# Side-chain replacements in a minibinder against an Iris pallida protein kinase

The target is a non-specific serine/threonine protein kinase from Iris pallida.

Target sequence: MVFEFKCNGSLESWLYPKGNELLGLKTLNLVERINIAIDVAAALEYLHHHGQTPIIHCDLKPSNILLDDDMTALVSDLGLTRFINKPTTSSTSTFGIKGTIGYIPPECGMTNKVSTHGDVYSYGILLMELFTGKRPTDGAFKEGLTLRSFVKDGFSKGVMNVMDECLLENGVHDIDHTQKINHAITFECVSLVLKIGLLCTNDLPTERMEIKRARNELNEIKNIFFKK

Starting binder sequence: LSISIRLMAFLYDNRKEFYEKLEEAAGDDGNLDNISDEVLEEVAEYFLEKFKEEEGDEDASIEEMINIIRGGIPFLVKIKRRQ

Here is the predicted structure of the unmutated complex.
């Protein structure tokens, strides 16, 4: 069962389906999104803390997250990874820093050095993308508005305005007419995950939440969903 | 759960009546893009009273309901247009 097993494709294809995929057959419910977030956090935790020298992914984004037949998330594209304190490629100029627009941490413009805090930033962007359904490069983000500020500002107006609307229509609980309680739990869980995303994306790298802490808090949020 | 979360869920669960009430208070058509503060307060008072009757406890304020409704209109209008 090793080489004939087919992935369910990338997280990107599930978040932004095209053509026939718009028939609603490729959507992710709340629990699936929380589980994916947990799997990605676990992968980063392993890379960062596995050995004496942290491994930095450097390009965390939805297209680099693959979903297996069980919908377990696997972090891919490890060819861009870097070891802390190891010389980068011969390019030590600004071109020596790689990543993807929207996920690159703000400190990358000031130094070529990588750190685990950079991956945590990209993870926080990924969390916000996963639960809002909006790319960090979404065309609506103009004139100083970013995915992060959209989420941060949206808490005063209510999480309903920032969350992916698919999370209200495909919930596991909308069948039995207990919808009022289930929607409140959905709103609570989404609010808590987006707060983790904000805490992972502080402009100051050392103020960002640690990935182990993020994974633990996501598991607690998952328990809220199943507890009630 | 916070009172804000409970109000959001209440508004969402009662969204059909919300559209009807908003259209009544706003006038004629389905133009929900320009809601006056007066209409917003009228609708908020109605739904706050309904919330208190159905959920009990008095922690919710009119200011909280107004905030939830004002923030939720863009989302709820988008949902209505898809129907």
């Amino acid at each position: 069962m090793v080489f004939e097993f087919k992935c369910n494709g990338s997280l990107e294809s599930w978040l932004y389906p095209k053509g026939n995929e718009l028939l609603g057959l490729k959507t992710l419910n709340l629990v699936e999104r929380i589980n994916i977030a947990i799997d990605v956090a676990a992968a980063l935790e392993y890379l960062h803390h596995h050995g004496q020298t942290p491994i930095i992914h450097c390009d965390l984004k939805p297209s680099n997250i693959l979903l297996d037949d069980d919908m377990t998330a696997l972090v891919s594209d490890l060819g861009l990874t870097r070891f802390i304190n190891k010389p980068t490629t011969s390019s030590t100029s600004t071109f020596g820093i790689k990543g993807t627009i929207g996920y690159i941490p703000p400190e990358c413009g000031m130094t070529n050095k990588v750190s685990t805090h950079g991956d945590v930033y990209s993870y926080g962007i990924l969390l916000m993308e996963l639960f809002t359904g909006k790319r960090p490069t979404d065309g609506a983000f103009k004139e100083g508005l970013t995915l992060r500020s959209f989420v941060k500002d949206g808490f005063s107006k209510g999480v309903m305005n920032v969350m992916d609307e698919c999370l209200l229509e495909n919930g596991v609980h909308d069948i039995d007419h207990t919808q009022k309680i289930n929607h409140a739990i959905t709103f609570e869980c989404v609010s808590l995950v987006l707060k983790i995303g904000l805490l992972c994306t502080n402009d100051l790298p050392t103020e960002r939440m640690e990935i182990k802490r993020a994974r633990n808090e996501l598991n607690e949020i998952k328990n809220i969903f199943f507890k009630k | 759960l916070s009172i804000s979360i409970r109000l959001m869920a209440f508004l969402y669960d009662n969204r059909k009546e919300f559209y009807e009430k908003l259209e009544e208070a706003a006038g004629d058509d389905g133009n929900l893009d320009n809601i006056s503060d007066e209409v917003l307060e009228e609708v908020a008072e109605y739904f706050l009273e309904k919330f208190k009757e159905e959920e009990g406890d008095e922690d919710a304020s009119i200011e909280e309901m107004i905030n939830i409704i004002r923030g939720g209109i863009p989302f709820l209008v988008k949902i209505k247009r898809r129907q």

All structures here are computed, and every statement about binding is a prediction from the modelled interface, not a measurement.

## Met8Ile/Asp13Glu/Glu55Asp/Pro74Ala

With Met8Ile/Asp13Glu/Glu55Asp/Pro74Ala in the binder, predicted binding falls sharply against the baseline, the best design so far, which here is the starting sequence. In that design, Met8 of helix 1 lies against target Gly158, Val159, Met160 and Phe187, and Asp13 hydrogen-bonds to target His183. Glu55 of helix 2 pairs with target Lys180, while Pro74 of helix 3 only grazes target Asn161.

The variant has no reliable bound model. A β-branched isoleucine may fit poorly where the flexible methionine sits, but no single replacement can be blamed, and none is kept.

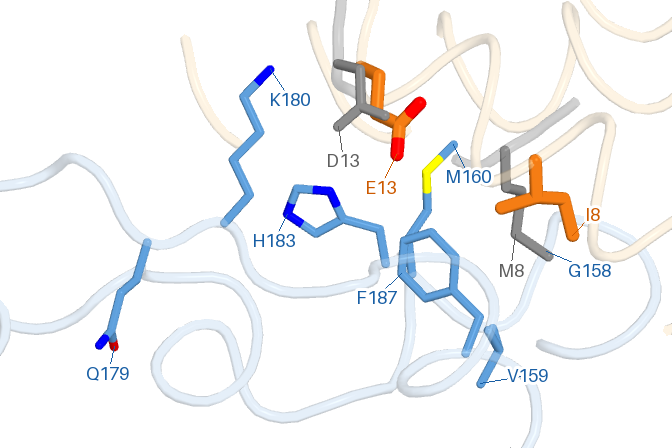
Met8Ile and Asp13Glu near target Met160, Lys180, His183 and Phe187, with old side chains gray, new ones orange and target residues blue. Only one of the repeated predictions is pictured each time, with dashes for its possible hydrogen bonds; a bond that most other predictions lack is treated as absent in the text.

## Gly72Val

For Gly72Val, in helix 3, predicted binding holds. Valine turns a marginal approach to target Met160 and Asn161 into nonpolar packing on Met160. Binder Ile5 also reaches target Glu188, and binder Lys78 forms a salt bridge with target Glu165. These additions bring no clear benefit, so the baseline is unchanged.

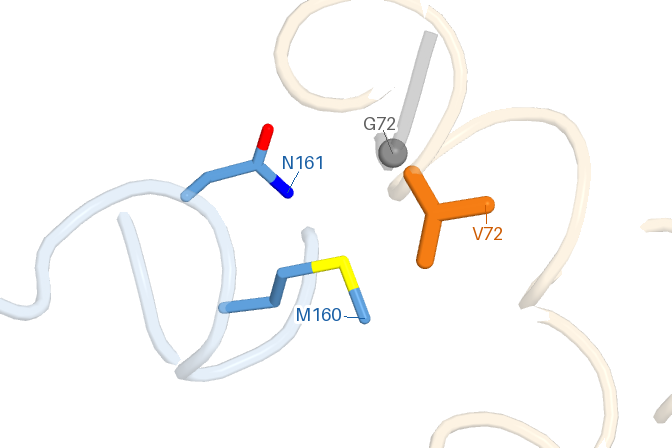
Gly72Val beside target Met160 and Asn161.

## Asn67Gly/Phe75Tyr

The Asn67Gly/Phe75Tyr variant is predicted to bind about as well as the baseline. Both positions are in helix 3. Glycine gives up the faint contact of Asn67 with target Lys157, while tyrosine covers target Met160, Glu165 and Leu168 just as phenylalanine does. Binder Lys78 again pairs with target Glu165. The replacements could each be neutral or could offset one another, and the pair is not adopted.

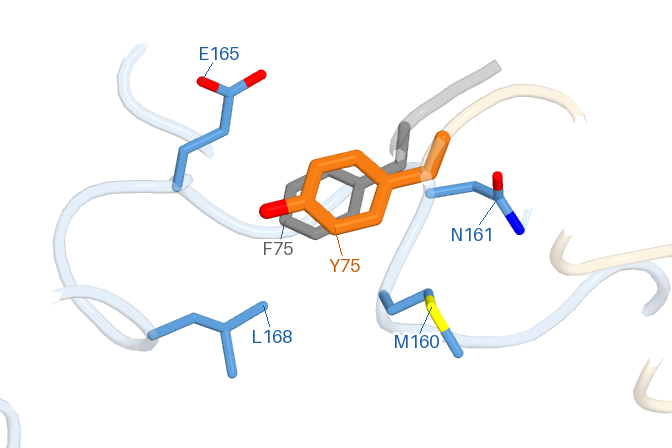
Phe75Tyr with target Met160, Asn161, Glu165 and Leu168.

## Leu11Gly/Ile79Met

With Leu11Gly/Ile79Met in place, predicted binding drops steeply, and the baseline stands. Leu11 of helix 1 only brushes target Met160, as Ile79 of helix 3 does target Glu165, yet the variant cannot be placed on the target with confidence. Such light contacts do not explain the loss. Glycine may destabilize helix 1, although its effect cannot be separated from that of Met79.

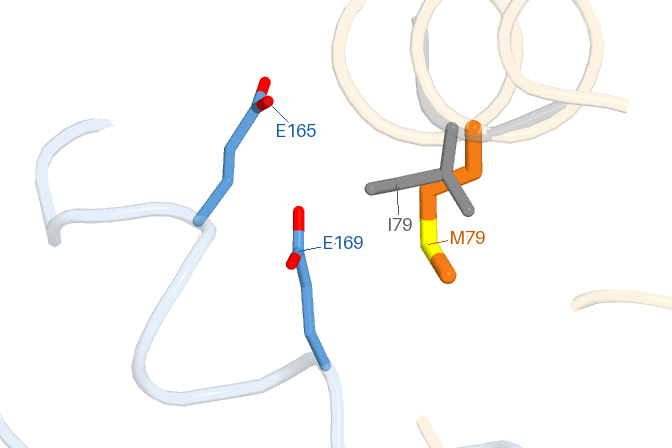
Ile79Met near target Glu165 and Glu169.

## Leu11Gln/Glu55Met

Under Leu11Gln/Glu55Met, modelled binding is essentially unchanged. Gln11 rests more fully on target Met160 than leucine does, while the uncharged Met55 forfeits the salt bridge to target Lys180. Elsewhere in the binder, Lys78 pairs with target Glu165, Phe75 loses that same residue, and Met8 leaves target Val159. The Lys180 bridge thus appears dispensable, at least in this combination. Neither replacement is carried forward.

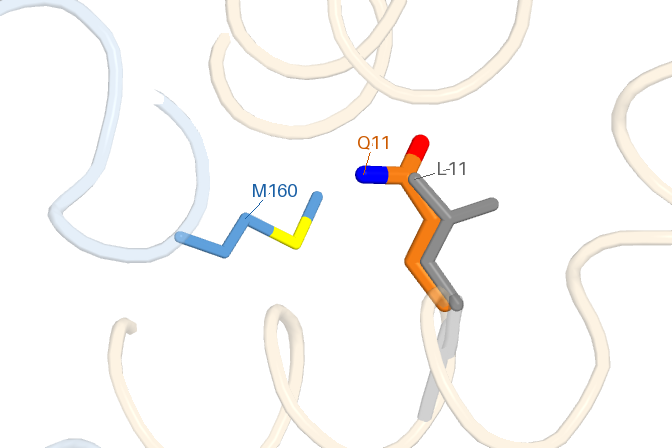
Leu11Gln next to target Met160.

## Glu64Asp

The Glu64Asp variant is expected to match the baseline in binding and is not retained. This helix 3 position has no persistent target contact with either residue, so shortening the side chain while keeping its charge plausibly matters little.

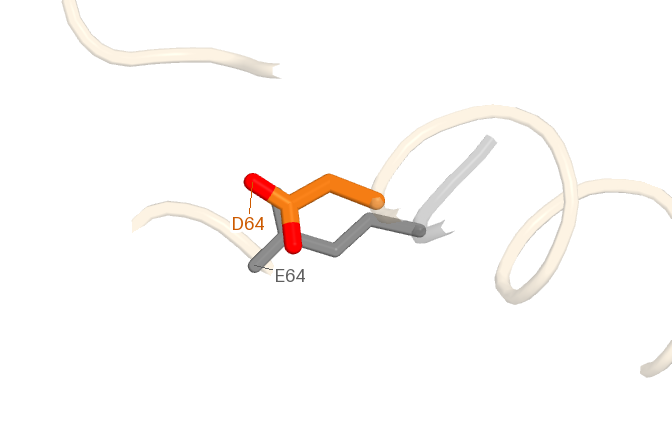
Glu64Asp, with no target residue close enough to be drawn.

## Asn67Leu

With Asn67Leu in place, predicted binding falls, and the baseline keeps its asparagine. Leucine loses the slight contact with target Lys157 and finds no other partner. A polar residue may suit this edge of the interface better than a greasy one, but the contacts offer little explanation.

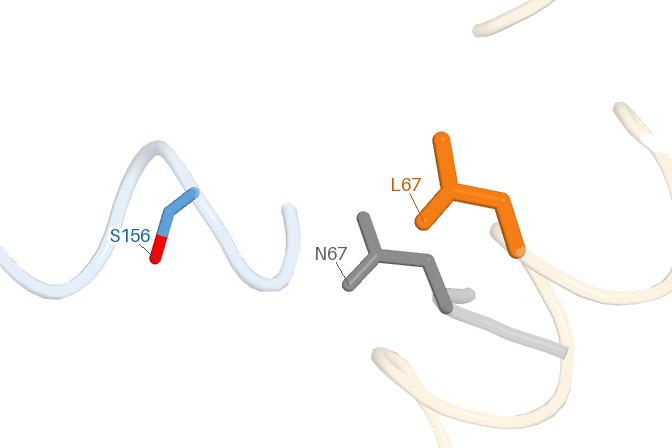
Asn67Leu near target Ser156.

## Tyr12Arg/Arg82Ala

For Tyr12Arg/Arg82Ala, predicted binding worsens greatly. In the baseline, Tyr12 of helix 1 sits among target Met160, Leu168, His183 and Phe187, and Arg82 of helix 3 forms a salt bridge with target Glu165. The variant yields no dependable complex and is discarded. It puts a charge into a largely nonpolar site and also removes an ion pair, and either change could be responsible.

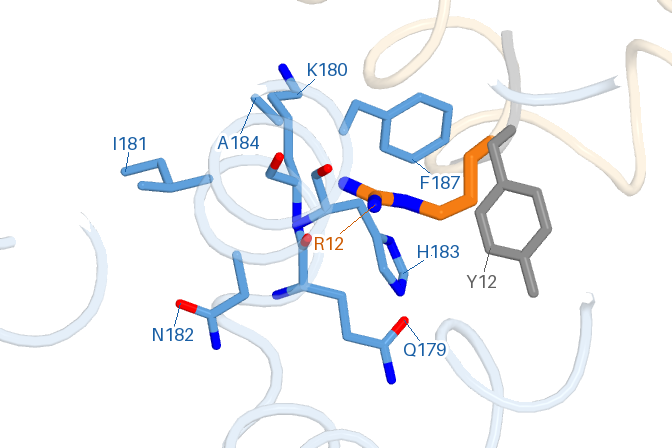
Tyr12Arg, with the variant laid onto the earlier design's pose, near target His183, Ala184 and Phe187.

## Ile73Ala/Pro74Gly

The Ile73Ala/Pro74Gly variant is expected to bind about as avidly as the baseline, which stays in place. Position 73 of helix 3 has no lasting target contact before or after, and Gly74 loses only the proline's glancing touch on target Asn161. Neither side chain seems to contribute much to the interface.

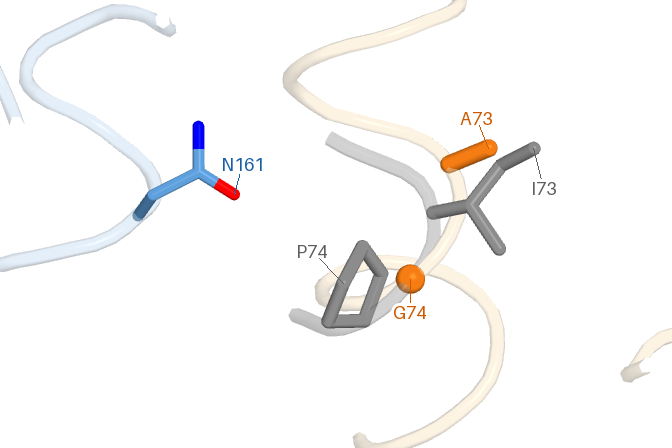
Pro74Gly and Ile73Ala near target Asn161.

## Lys78Phe

With Lys78Phe in helix 3, computed binding declines, and lysine is retained. The ring lies against target Glu165, which the baseline lysine only just reaches. Phenylalanine cannot balance a carboxylate's charge and may screen it from water, so closer contact here is probably less useful than complementary charge.

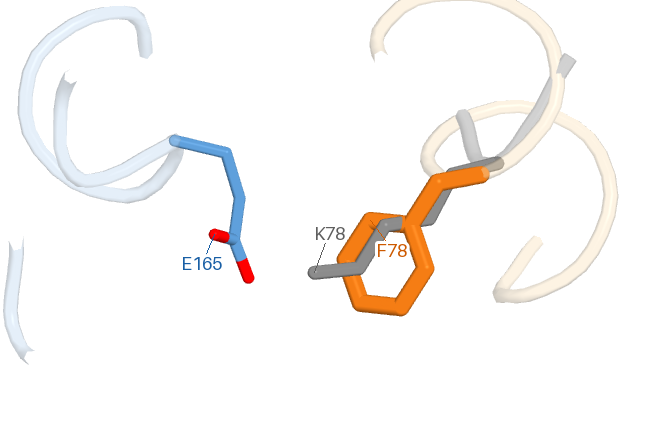
Lys78Phe beside target Glu165.

## Leu76Met

For Leu76Met, predicted binding weakens, and the replacement is dropped. Leu76 of helix 3 presses on target Met160, whereas methionine makes no consistent target contact. Both are hydrophobic, which suggests that the branched, less flexible shape of leucine is what maintains the packing.

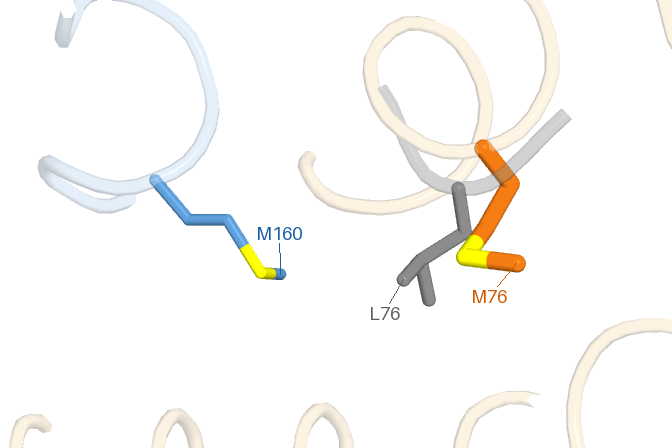
Leu76Met beside target Met160.

## Phe75Tyr

The Phe75Tyr variant is predicted to bind more avidly than the baseline and takes its place. The ring stays on target Met160 and Leu168 but no longer packs on Glu165, and the backbone of Tyr75 gains a hydrogen bond to target Asn161. Elsewhere in the binder, Leu11 settles on target Met160, Tyr12 hydrogen-bonds to the backbone of target Leu168, and Lys78 pairs with target Glu165.

The benefit may therefore come from a small reseating of the interface, since no bond is attributed to the new hydroxyl. The same replacement shows no predicted gain alongside Asn67Gly, which suggests that the glycine cancels it.

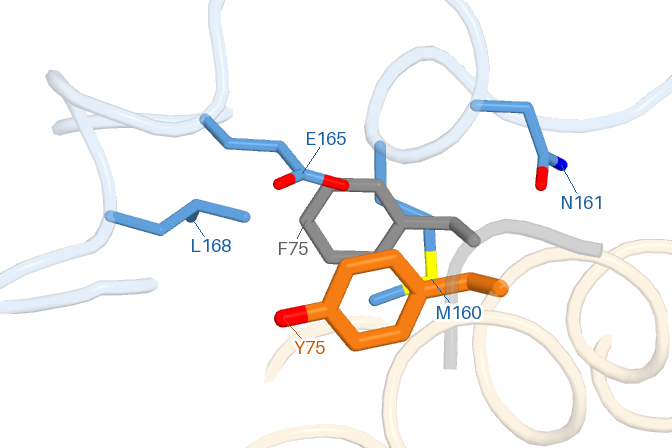
Phe75Tyr among target Met160, Asn161, Glu165 and Leu168.

## Ile5Leu/Arg82Gly

With Ile5Leu/Arg82Gly added to the Tyr75 baseline, predicted binding falls a long way, and both replacements are rejected. In helix 1, Leu5 keeps target Phe187 and Glu188 but loses Ala184, and binder Met8 slips off target Val159. Gly82 abolishes a salt bridge to target Glu165. Both variants lacking Arg82 fare much worse, which points to a role for that bridge, although each carries another replacement.

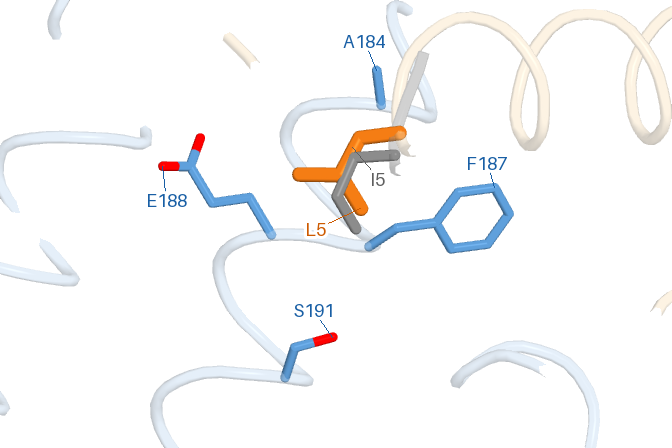
Ile5Leu near target Ala184, Phe187, Glu188 and Ser191.

## Met8Tyr

For Met8Tyr, modelled binding deteriorates severely, so the baseline is kept. Methionine fits against target Gly158, Val159, Met160 and Phe187, whereas tyrosine leaves no credible bound arrangement. As the only change, it accounts for the loss, probably because the site cannot accommodate a broad, rigid ring.

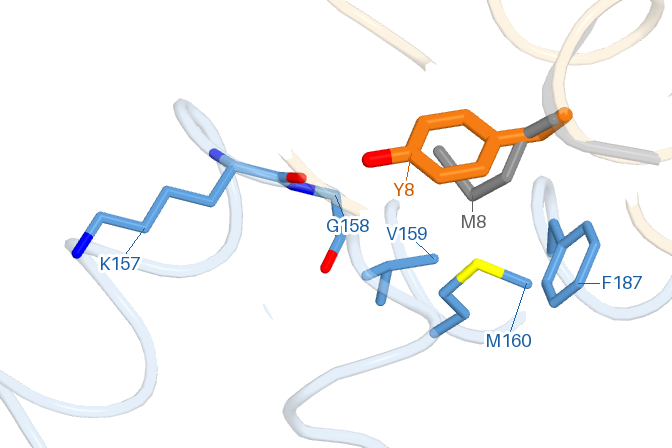
Met8Tyr, with the variant laid onto the earlier design's pose, near target Gly158, Val159, Met160 and Phe187.

## Leu1Met/Met8Gln/Gly72Val/Lys78Arg

The Leu1Met/Met8Gln/Gly72Val/Lys78Arg variant is predicted to bind more tightly than the baseline and replaces it. Met1, in the N-terminal loop, adds target Ile185 to the existing contacts with Ala184 and Glu188. Gln8 leaves target Met160 but stays on Gly158 and Phe187, and it hydrogen-bonds to the backbone of Val159. Unbranched like methionine, glutamine plausibly fits the same space while supplying a polar tip.

Val72 packs on target Met160, and Arg78 preserves the salt bridge to target Glu165. Binder Leu11 loses its packing on Met160, and binder Tyr12 its hydrogen bond to target Leu168. The gain belongs to the set as a whole, since only Gly72Val is also tested alone, with a neutral result in the starting design.

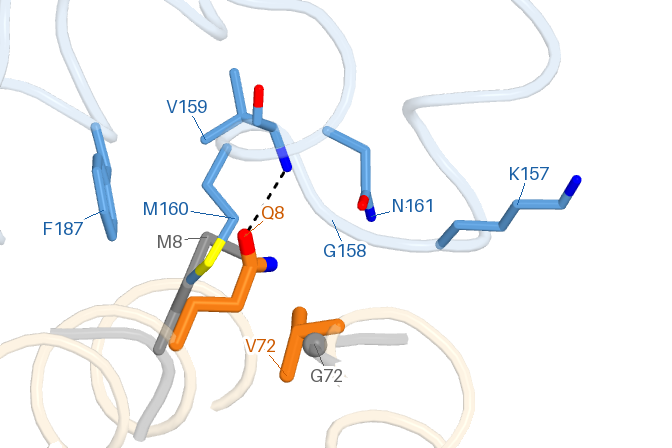
Met8Gln and Gly72Val near target Gly158, Val159, Met160, Asn161 and Phe187.

## Ile35Pro/Ile68Val

With Ile35Pro/Ile68Val in place, predicted binding rises, and this variant becomes the baseline. Loop position 35 has no sustained target contact with either residue, and Val68 in helix 3 gives up a marginal contact with target Lys157. The contacts do not account for the gain. Proline may stiffen the loop, or valine may adjust the binder's own packing.

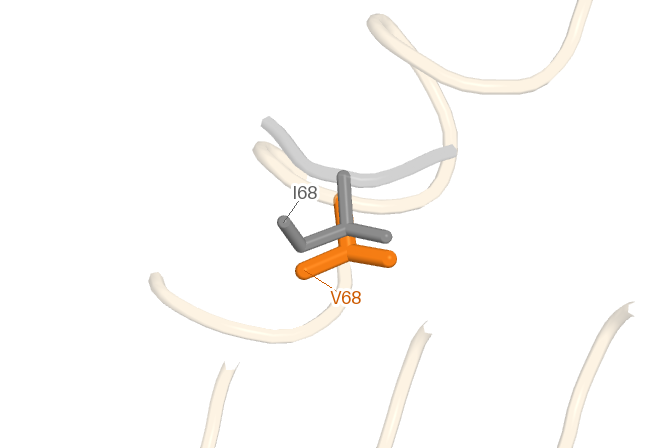
Ile68Val, with no target residue near enough to be shown.

## The resulting design

The best design carries Leu1Met/Met8Gln/Ile35Pro/Ile68Val/Gly72Val/Phe75Tyr/Lys78Arg. It is predicted to bind far better than the starting design, and its interface is modelled with confidence.

Final binder sequence: MSISIRLQAFLYDNRKEFYEKLEEAAGDDGNLDNPSDEVLEEVAEYFLEKFKEEEGDEDASIEEMINVIRGVIPYLVRIKRRQ

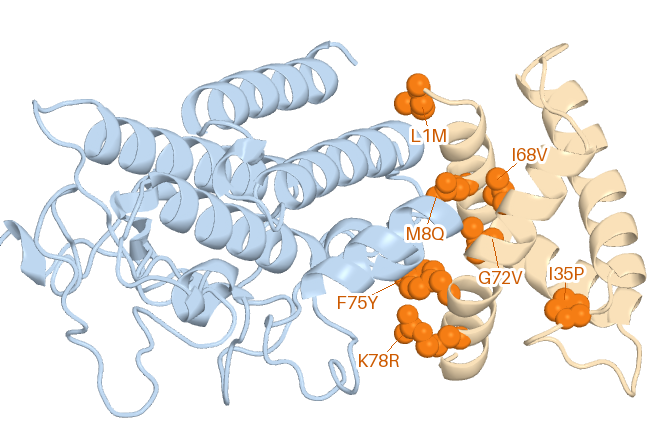
The whole final complex, with the target pale blue, the binder pale orange and side chains that differ from the start as orange spheres.

## What the predictions favor

The predictions favor a binder that covers target Met160, Leu168 and Phe187 with closely fitted, mostly nonpolar side chains. From helix 1, Ile5, Ala9 and the aromatic Tyr12 meet target Phe187, with Met1 nearby on target Ala184 and Ile185. From helix 3, Val72, Tyr75 and Leu76 gather around target Met160. Binder position 8 suits a slender, flexible residue such as methionine or glutamine, the latter able to bond to the target backbone at Val159.

Polar contacts complete the interface. Binder Asp13 hydrogen-bonds to target His183, the backbones of binder Gly71 and Tyr75 bond to target Asn161, and positive side chains at binder positions 78 and 82 pair with target Glu165.

Single replacements argue against tyrosine at binder position 8, leucine at 67, methionine at 76 and phenylalanine at 78. Combined replacements give less certain warnings against arginine at 12, glycine at 11 and loss of Arg82. Positions 55, 64, 73 and 74 appear more tolerant, and an added contact does not by itself improve predicted binding.